The target was a type II toxin-antitoxin system RelE/ParE family toxin from Sphingobacteriaceae.

Target sequence: MAKRRLVISRSAYLDIDRIVEFNNTRNQSDTYSKKIIKGLFSYFNVLIVNPNIGIKTNDPKVLLLVWDLFYILYEVSNNLIIILSIYHQKENLKR

Starting binder sequence: SLEEILEDVMEELLEEVKEGKIDPEDLKNFIFGFASYYGAIDFDELADEYDDDLAAALREYAKRSKDPPPAFIQLLIKKAEELQ

Folding the sequences together gives this model.
Amino acid sequence: MAKRRLVISRSAYLDIDRIVEFNNTRNQSDTYSKKIIKGLFSYFNVLIVNPNIGIKTNDPKVLLLVWDLFYILYEVSNNLIIILSIYHQKENLKR
Amino acid sequence: SLEEILEDVMEELLEEVKEGKIDPEDLKNFIFGFASYYGAIDFDELADEYDDDLAAALREYAKRSKDPPPAFIQLLIKKAEELQ
């Protein structure tokens, strides 16, 4: 049985790096960043099992998963789940 | 850095796998997802399994993923393979 493969795009990796650095600097601690990464572990594995739980976008291949204040854009293509972008609403709204 | 955070979290998840709390396949999927960025997955070989627009997309990812993987990603992949 073919299993779906998870692919973290370069853009999504850089988004995670930005989120981690923002929280580590703001909190003077990596505790929340580790919690974020563990959450990604959980939700990426949910997408592997049930890739269509996200909200449909105008692009039929692109879905939006909302987790707490995180927005995750991803693509479903045959046996691939491709993570395209990740945003944390509060970090993106900082002035 | 994200690298340090990933290493720490993956070590914690590996311990939970050893304790039977997490399916080893779930951790393997997560590690391999990040390995694609570091070029540890041969996207050209994977693209040969497909003969449509997906194969073209995979080859484009392969061009972007040719950076050498960090040593910790290779070690984690090796550990994930040992969990089988």

All structures and binding effects described here were computed, and would need to be confirmed by experiment.

## Phe34→Gln/Leu54→His

The mutant carrying Phe34→Gln/Leu54→His was predicted to bind less well than the starting design. In binder helix 2, Phe34 had rested against target Ile8, Tyr13 and Ile16, whereas glutamine reached only Ile8. In helix 4, histidine lost the contacts of Leu54 with target Ser77, Asn78 and Leu80. Both mutations plausibly cost nonpolar burial, but their effects could not be separated.

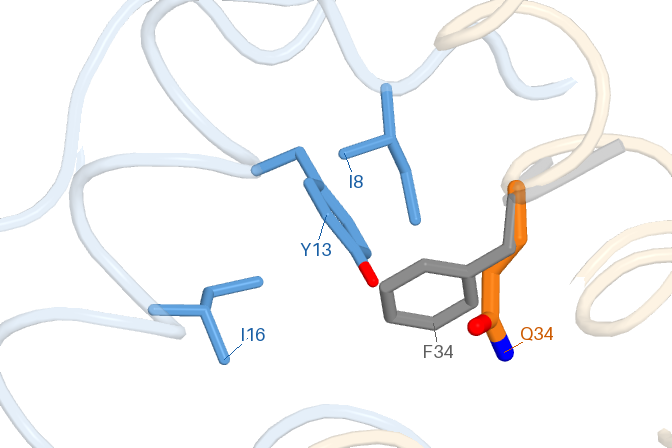
Phe34→Gln beside target Ile8, Tyr13 and Ile16, with the old side chain in gray, the new one in orange and target residues in blue. Only one of the repeated predictions is pictured each time, with dashes for its possible hydrogen bonds; the discussion ignores those that don't recur across predictions.

## Tyr37→Gln

Tyr37→Gln raised the predicted affinity, and this mutant became the current lead. The helix 2 tyrosine had lain against target Arg10 and Tyr13; glutamine kept only Tyr13. Elsewhere, binder Asp51 gained a salt bridge to target Arg5. The bulky ring was evidently dispensable, and its removal may have let the binder settle more favorably.

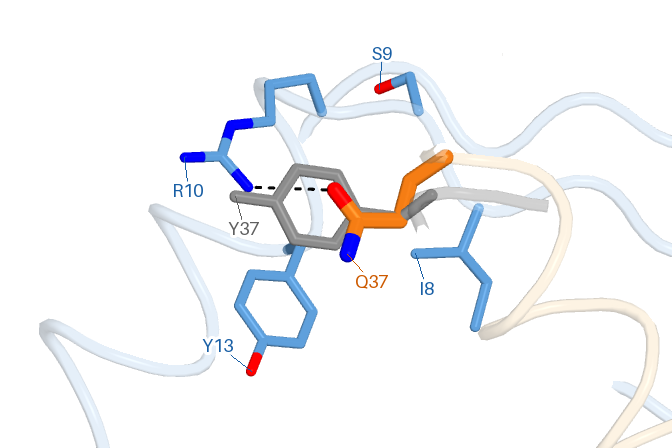
Tyr37→Gln with target Ile8, Ser9, Arg10 and Tyr13.

## Glu12→Gln/Gln37→Ser

With Glu12→Gln/Gln37→Ser, the binder was expected to bind more tightly, and both mutations were carried forward. In helix 1, Gln12 gave up the glutamate's salt bridge and only grazed target Lys38. Ser37 retained contact with target Tyr13, while binder Tyr38 now met target Arg10 and binder Asp44 paired with target Arg5. A smaller residue 37 may have made room for its neighbor, although neither mutation was tested alone.

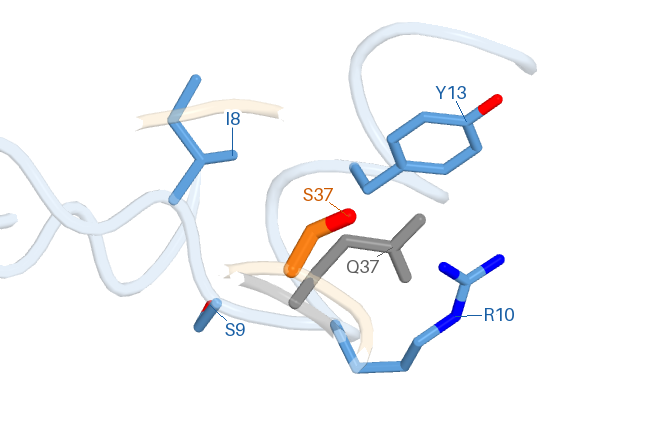
Gln37→Ser with target Ile8, Ser9, Arg10 and Tyr13.

## Phe30→Ile

Phe30→Ile had no appreciable effect on predicted affinity and was not adopted. This helix 2 position kept target Phe41 and Phe44 but lost Ile37. Around target Phe41, binder Leu6, Val9 and Phe34 took over from Ile22, Asp26 and Leu27, suggesting that the hydrophobic patch could reorganize around a smaller side chain.

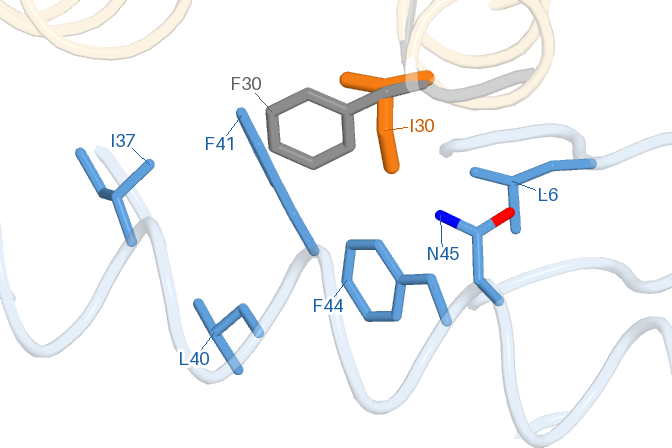
Phe30→Ile with target Ile37, Leu40, Phe41 and Phe44.

## Leu2→Arg

The predicted consequence of Leu2→Arg was weakened binding, so the current lead stood. At the start of helix 1, leucine had touched target Tyr13, Ile16 and Asp17, with a backbone hydrogen bond to Asp17. Arginine lost that bond and the Ile16 contact, but formed a salt bridge to Asp17 and a hydrogen bond to Tyr13. These polar interactions, which compete with water, apparently did not make up for the leucine's nonpolar fit.

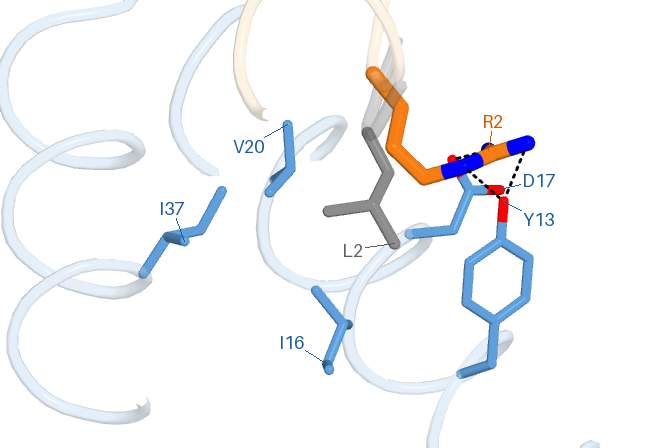
Leu2→Arg with target Tyr13, Ile16 and Asp17.

## Gly33→Ala/Pro68→Ala

The Gly33→Ala/Pro68→Ala mutant underperformed the current lead in predicted binding and was discarded. In helix 2, Ala33 preserved the glycine's main-chain hydrogen bond with target Ile8 and added packing against Leu6 and Ile8. Loop residue 68 made no lasting target contact in either form. Binder Tyr38 lost target Arg10 and the salt bridge from binder Asp44 to target Arg5 disappeared, but the decline could not be assigned to either mutation.

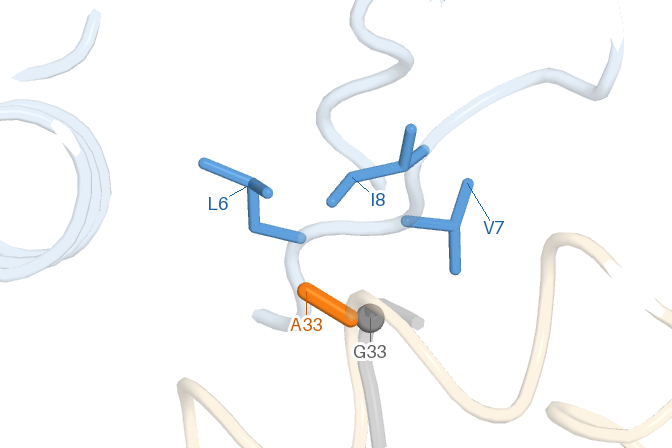
Gly33→Ala with target Leu6, Val7 and Ile8.

## Leu27→Val

Leu27→Val left the predicted affinity essentially unchanged, and leucine was retained. Both side chains reached from helix 2 to target Phe41, so the shorter one seemed sufficient to cover this part of the ring.

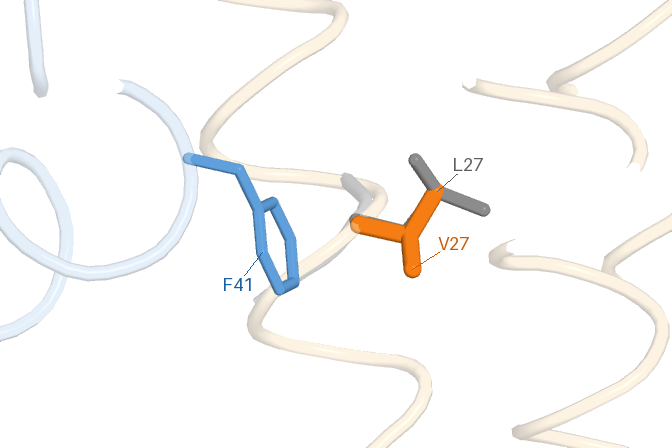
Leu27→Val beside target Phe41.

## Ile5→Ala

With Ile5→Ala, the binder was expected to bind less tightly, and the mutant was set aside. The helix 1 isoleucine had fitted against target Asp30, Lys34 and Ile37, whereas alanine merely brushed the latter two. The salt bridge from binder Asp44 to target Arg5 also lapsed. A methyl group was probably too small to fill the space between the helices.

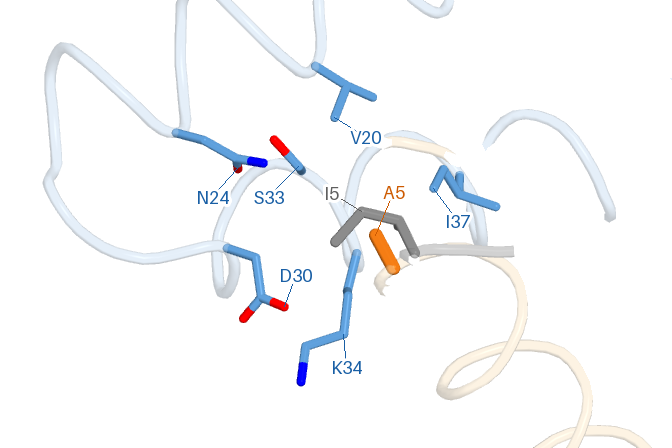
Ile5→Ala with target Asp30, Lys34 and Ile37.

## Val9→Phe/Asn29→Arg

The computed effect of Val9→Phe/Asn29→Arg on affinity was detrimental, and neither mutation was kept. In helix 1, Val9 had contacted target Lys34 and Ile37; phenylalanine left Lys34 and extended to Lys38 and Phe41, while binder Asp8 lost its salt bridge to Lys34. In helix 2, Arg29 still touched target Ile48 but lacked the asparagine's hydrogen bond to Asn45. Either a displaced helix 1 or the missing hydrogen bond could have been responsible.

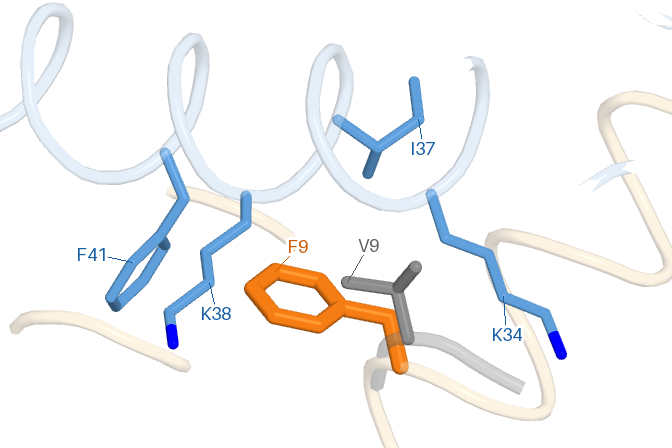
Val9→Phe with target Lys34, Ile37, Lys38 and Phe41.

## Asp44→Ile

The predicted consequence of Asp44→Ile was strengthened binding, making this mutant the current lead. The helix 3 position exchanged a salt bridge to target Arg5 for nonpolar contact with Leu80, on a target strand. Covering that leucine was probably worth more than an ion pair that had come and gone among the earlier mutants.

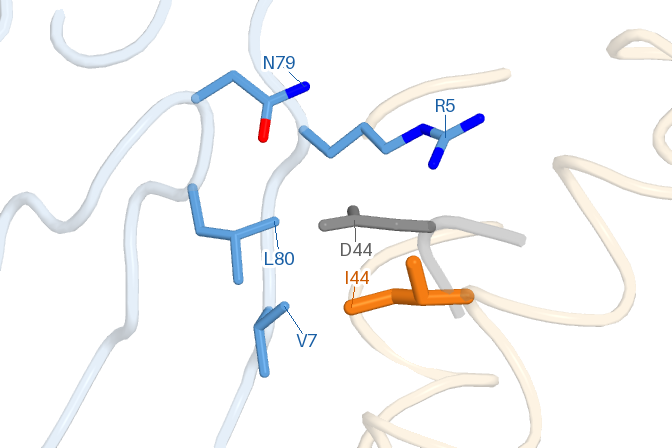
Asp44→Ile with target Arg5, Val7 and Leu80.

## Phe30→Val

The Phe30→Val mutant roughly matched the current lead in predicted binding and did not replace it. Valine kept target Phe41 but lost Ile37 and Phe44. As with isoleucine at this position, binder Leu6 and Val9 came into contact with Phe41, which may have compensated for the missing ring.

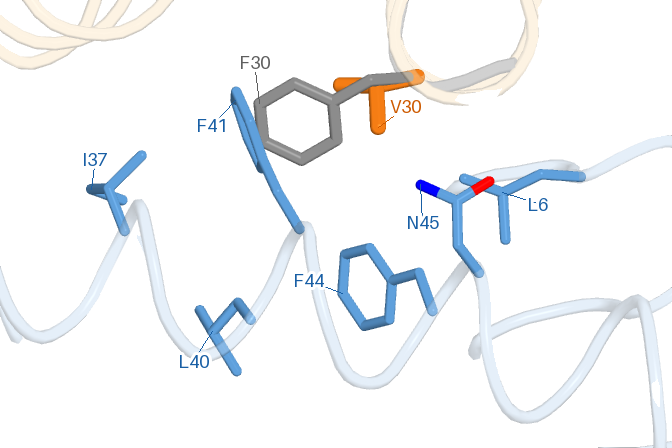
Phe30→Val with target Ile37, Leu40, Phe41 and Phe44.

## Ile5→Val/Asp23→Pro

Ile5→Val/Asp23→Pro kept the predicted affinity about the same and was not carried forward. Val5 retained target Lys34 and exchanged Asp30 and Ile37 for Val20 and Ser33, while loop residue 23 had no persistent target contact before or after. Unlike alanine, valine appeared large enough to keep position 5 seated against the target.

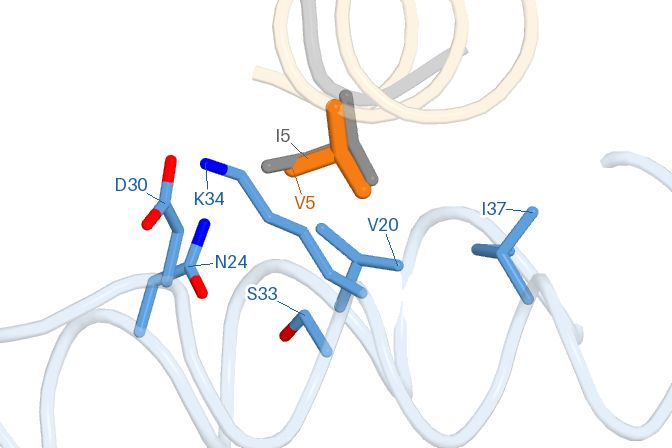
Ile5→Val with target Val20, Asp30, Ser33, Lys34 and Ile37.

## Val9→Tyr/Asp26→Ser

With Val9→Tyr/Asp26→Ser, the binder was expected to bind less tightly, so the current lead was retained. Like phenylalanine, Tyr9 reached target Ile37, Lys38 and Phe41, and both it and binder Asp8 lost packing with Lys34. In helix 2, Ser26 kept target Phe41 and the backbone hydrogen bond to Asn45 but no longer nestled against that asparagine. The recurring pattern suggested that a ring at position 9 disturbed helix 1, although neither aromatic mutation was tested alone.

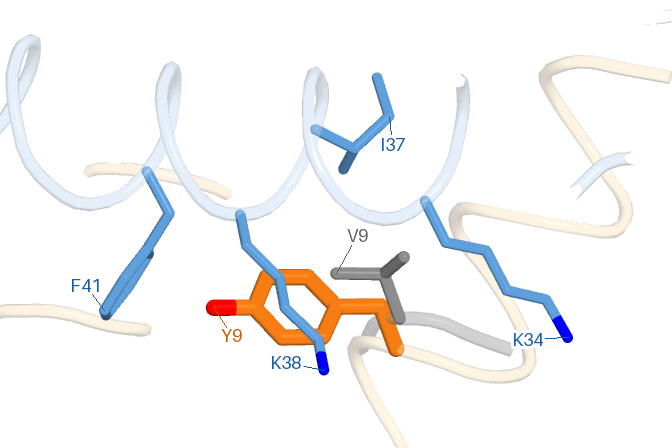
Val9→Tyr with target Lys34, Ile37, Lys38 and Phe41.

## Tyr38→Asp

Tyr38→Asp had a detrimental effect on computed affinity and was not adopted. The helix 2 tyrosine had both lain against target Arg10 and hydrogen-bonded to it. Despite its complementary charge, aspartate made no stable contact with the target, presumably because it lacked the reach and broad face of the ring.

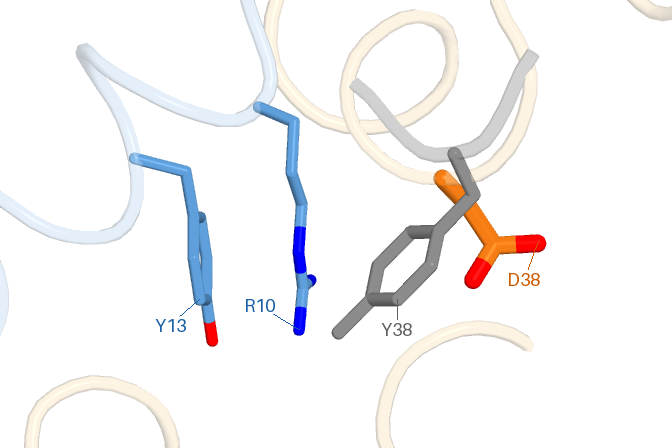
Tyr38→Asp with target Arg10 and Tyr13.

## Gly33→Ala/Pro68→Val

The predicted consequence of Gly33→Ala/Pro68→Val was preserved binding, and the current lead stood. Ala33 again touched target Leu6 and Ile8 and kept the main-chain hydrogen bond, while residue 68 still had no steady contact. Alanine could therefore be accommodated at position 33. The contacts did not settle why the earlier Ala33 mutant had fared worse, since the two differed at both positions 44 and 68.

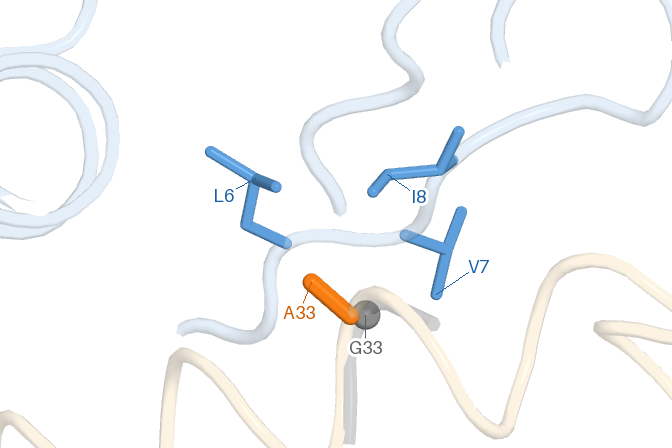
Gly33→Ala with target Leu6, Val7 and Ile8.

## Phe32→Ile/Gly33→Ile

The Phe32→Ile/Gly33→Ile mutant fell short of the current lead in predicted binding and was discarded. In helix 2, Phe32 had rested against target Arg5, which isoleucine scarcely reached. Ile33 touched target Leu6, Ile8 and Phe44 but lost the main-chain hydrogen bond to Ile8. Binder Phe30 also lost target Phe44, and binder Ile44 shifted from target Leu80 to Arg5. The branched residue 33 may have pried the helix from the target strand, though loss of the Phe32 ring could also have contributed.

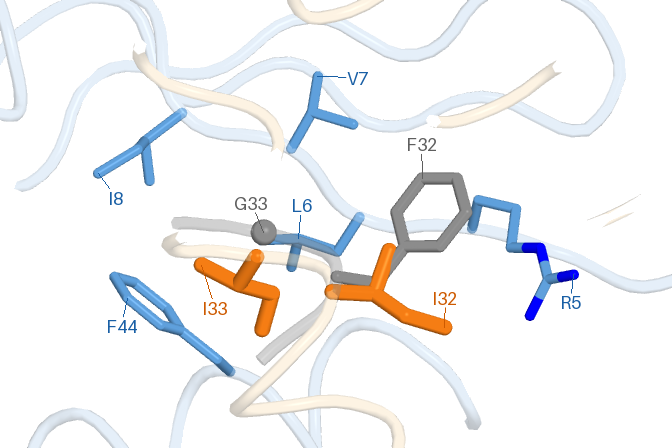
Phe32→Ile/Gly33→Ile with target Arg5, Leu6, Val7, Ile8 and Phe44.

## The resulting design

The best design carried Glu12→Gln/Tyr37→Ser/Asp44→Ile and was predicted to bind far better than the starting sequence, with a confidently modelled interface.

Final binder sequence: SLEEILEDVMEQLLEEVKEGKIDPEDLKNFIFGFASSYGAIDFIELADEYDDDLAAALREYAKRSKDPPPAFIQLLIKKAEELQ

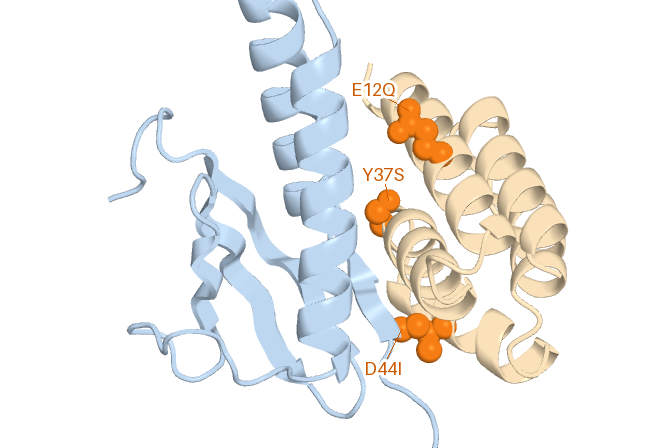
The final complex, with the target in pale blue, the binder in pale orange and side chains that differ from the start as orange spheres.

In this model, binder Gln12 hydrogen-bonded to target Lys38, and binder Asp48 and Asp52 supplied salt bridges to target Arg5, leaving it paired without Asp44.

The predictions favored a binder that covered the target's helices with well-fitted nonpolar side chains. In helix 1, this meant leucine at position 2 against target Tyr13 and Ile16, isoleucine or valine at 5 against Lys34, and probably a compact residue at 9. Binder positions 27 and 30, facing target Phe41, accepted smaller hydrophobic residues. Along the target's strands, the predictions favored glycine or at most alanine at binder position 33, preserving the main-chain bond to Ile8, and isoleucine at 44 against Leu80. Near target Arg10 and Tyr13, they favored a smaller polar residue at 37 and tyrosine at 38, with Phe34 probably best retained.

The changes to avoid, on these predictions, were alanine at binder position 5 and charged replacements at 2 or 38, even with an opposite charge nearby on the target. Aromatic rings at 9, a bulky residue at 33 and polar residues at 34 or 54 were also disfavored, though only on the evidence of double mutants.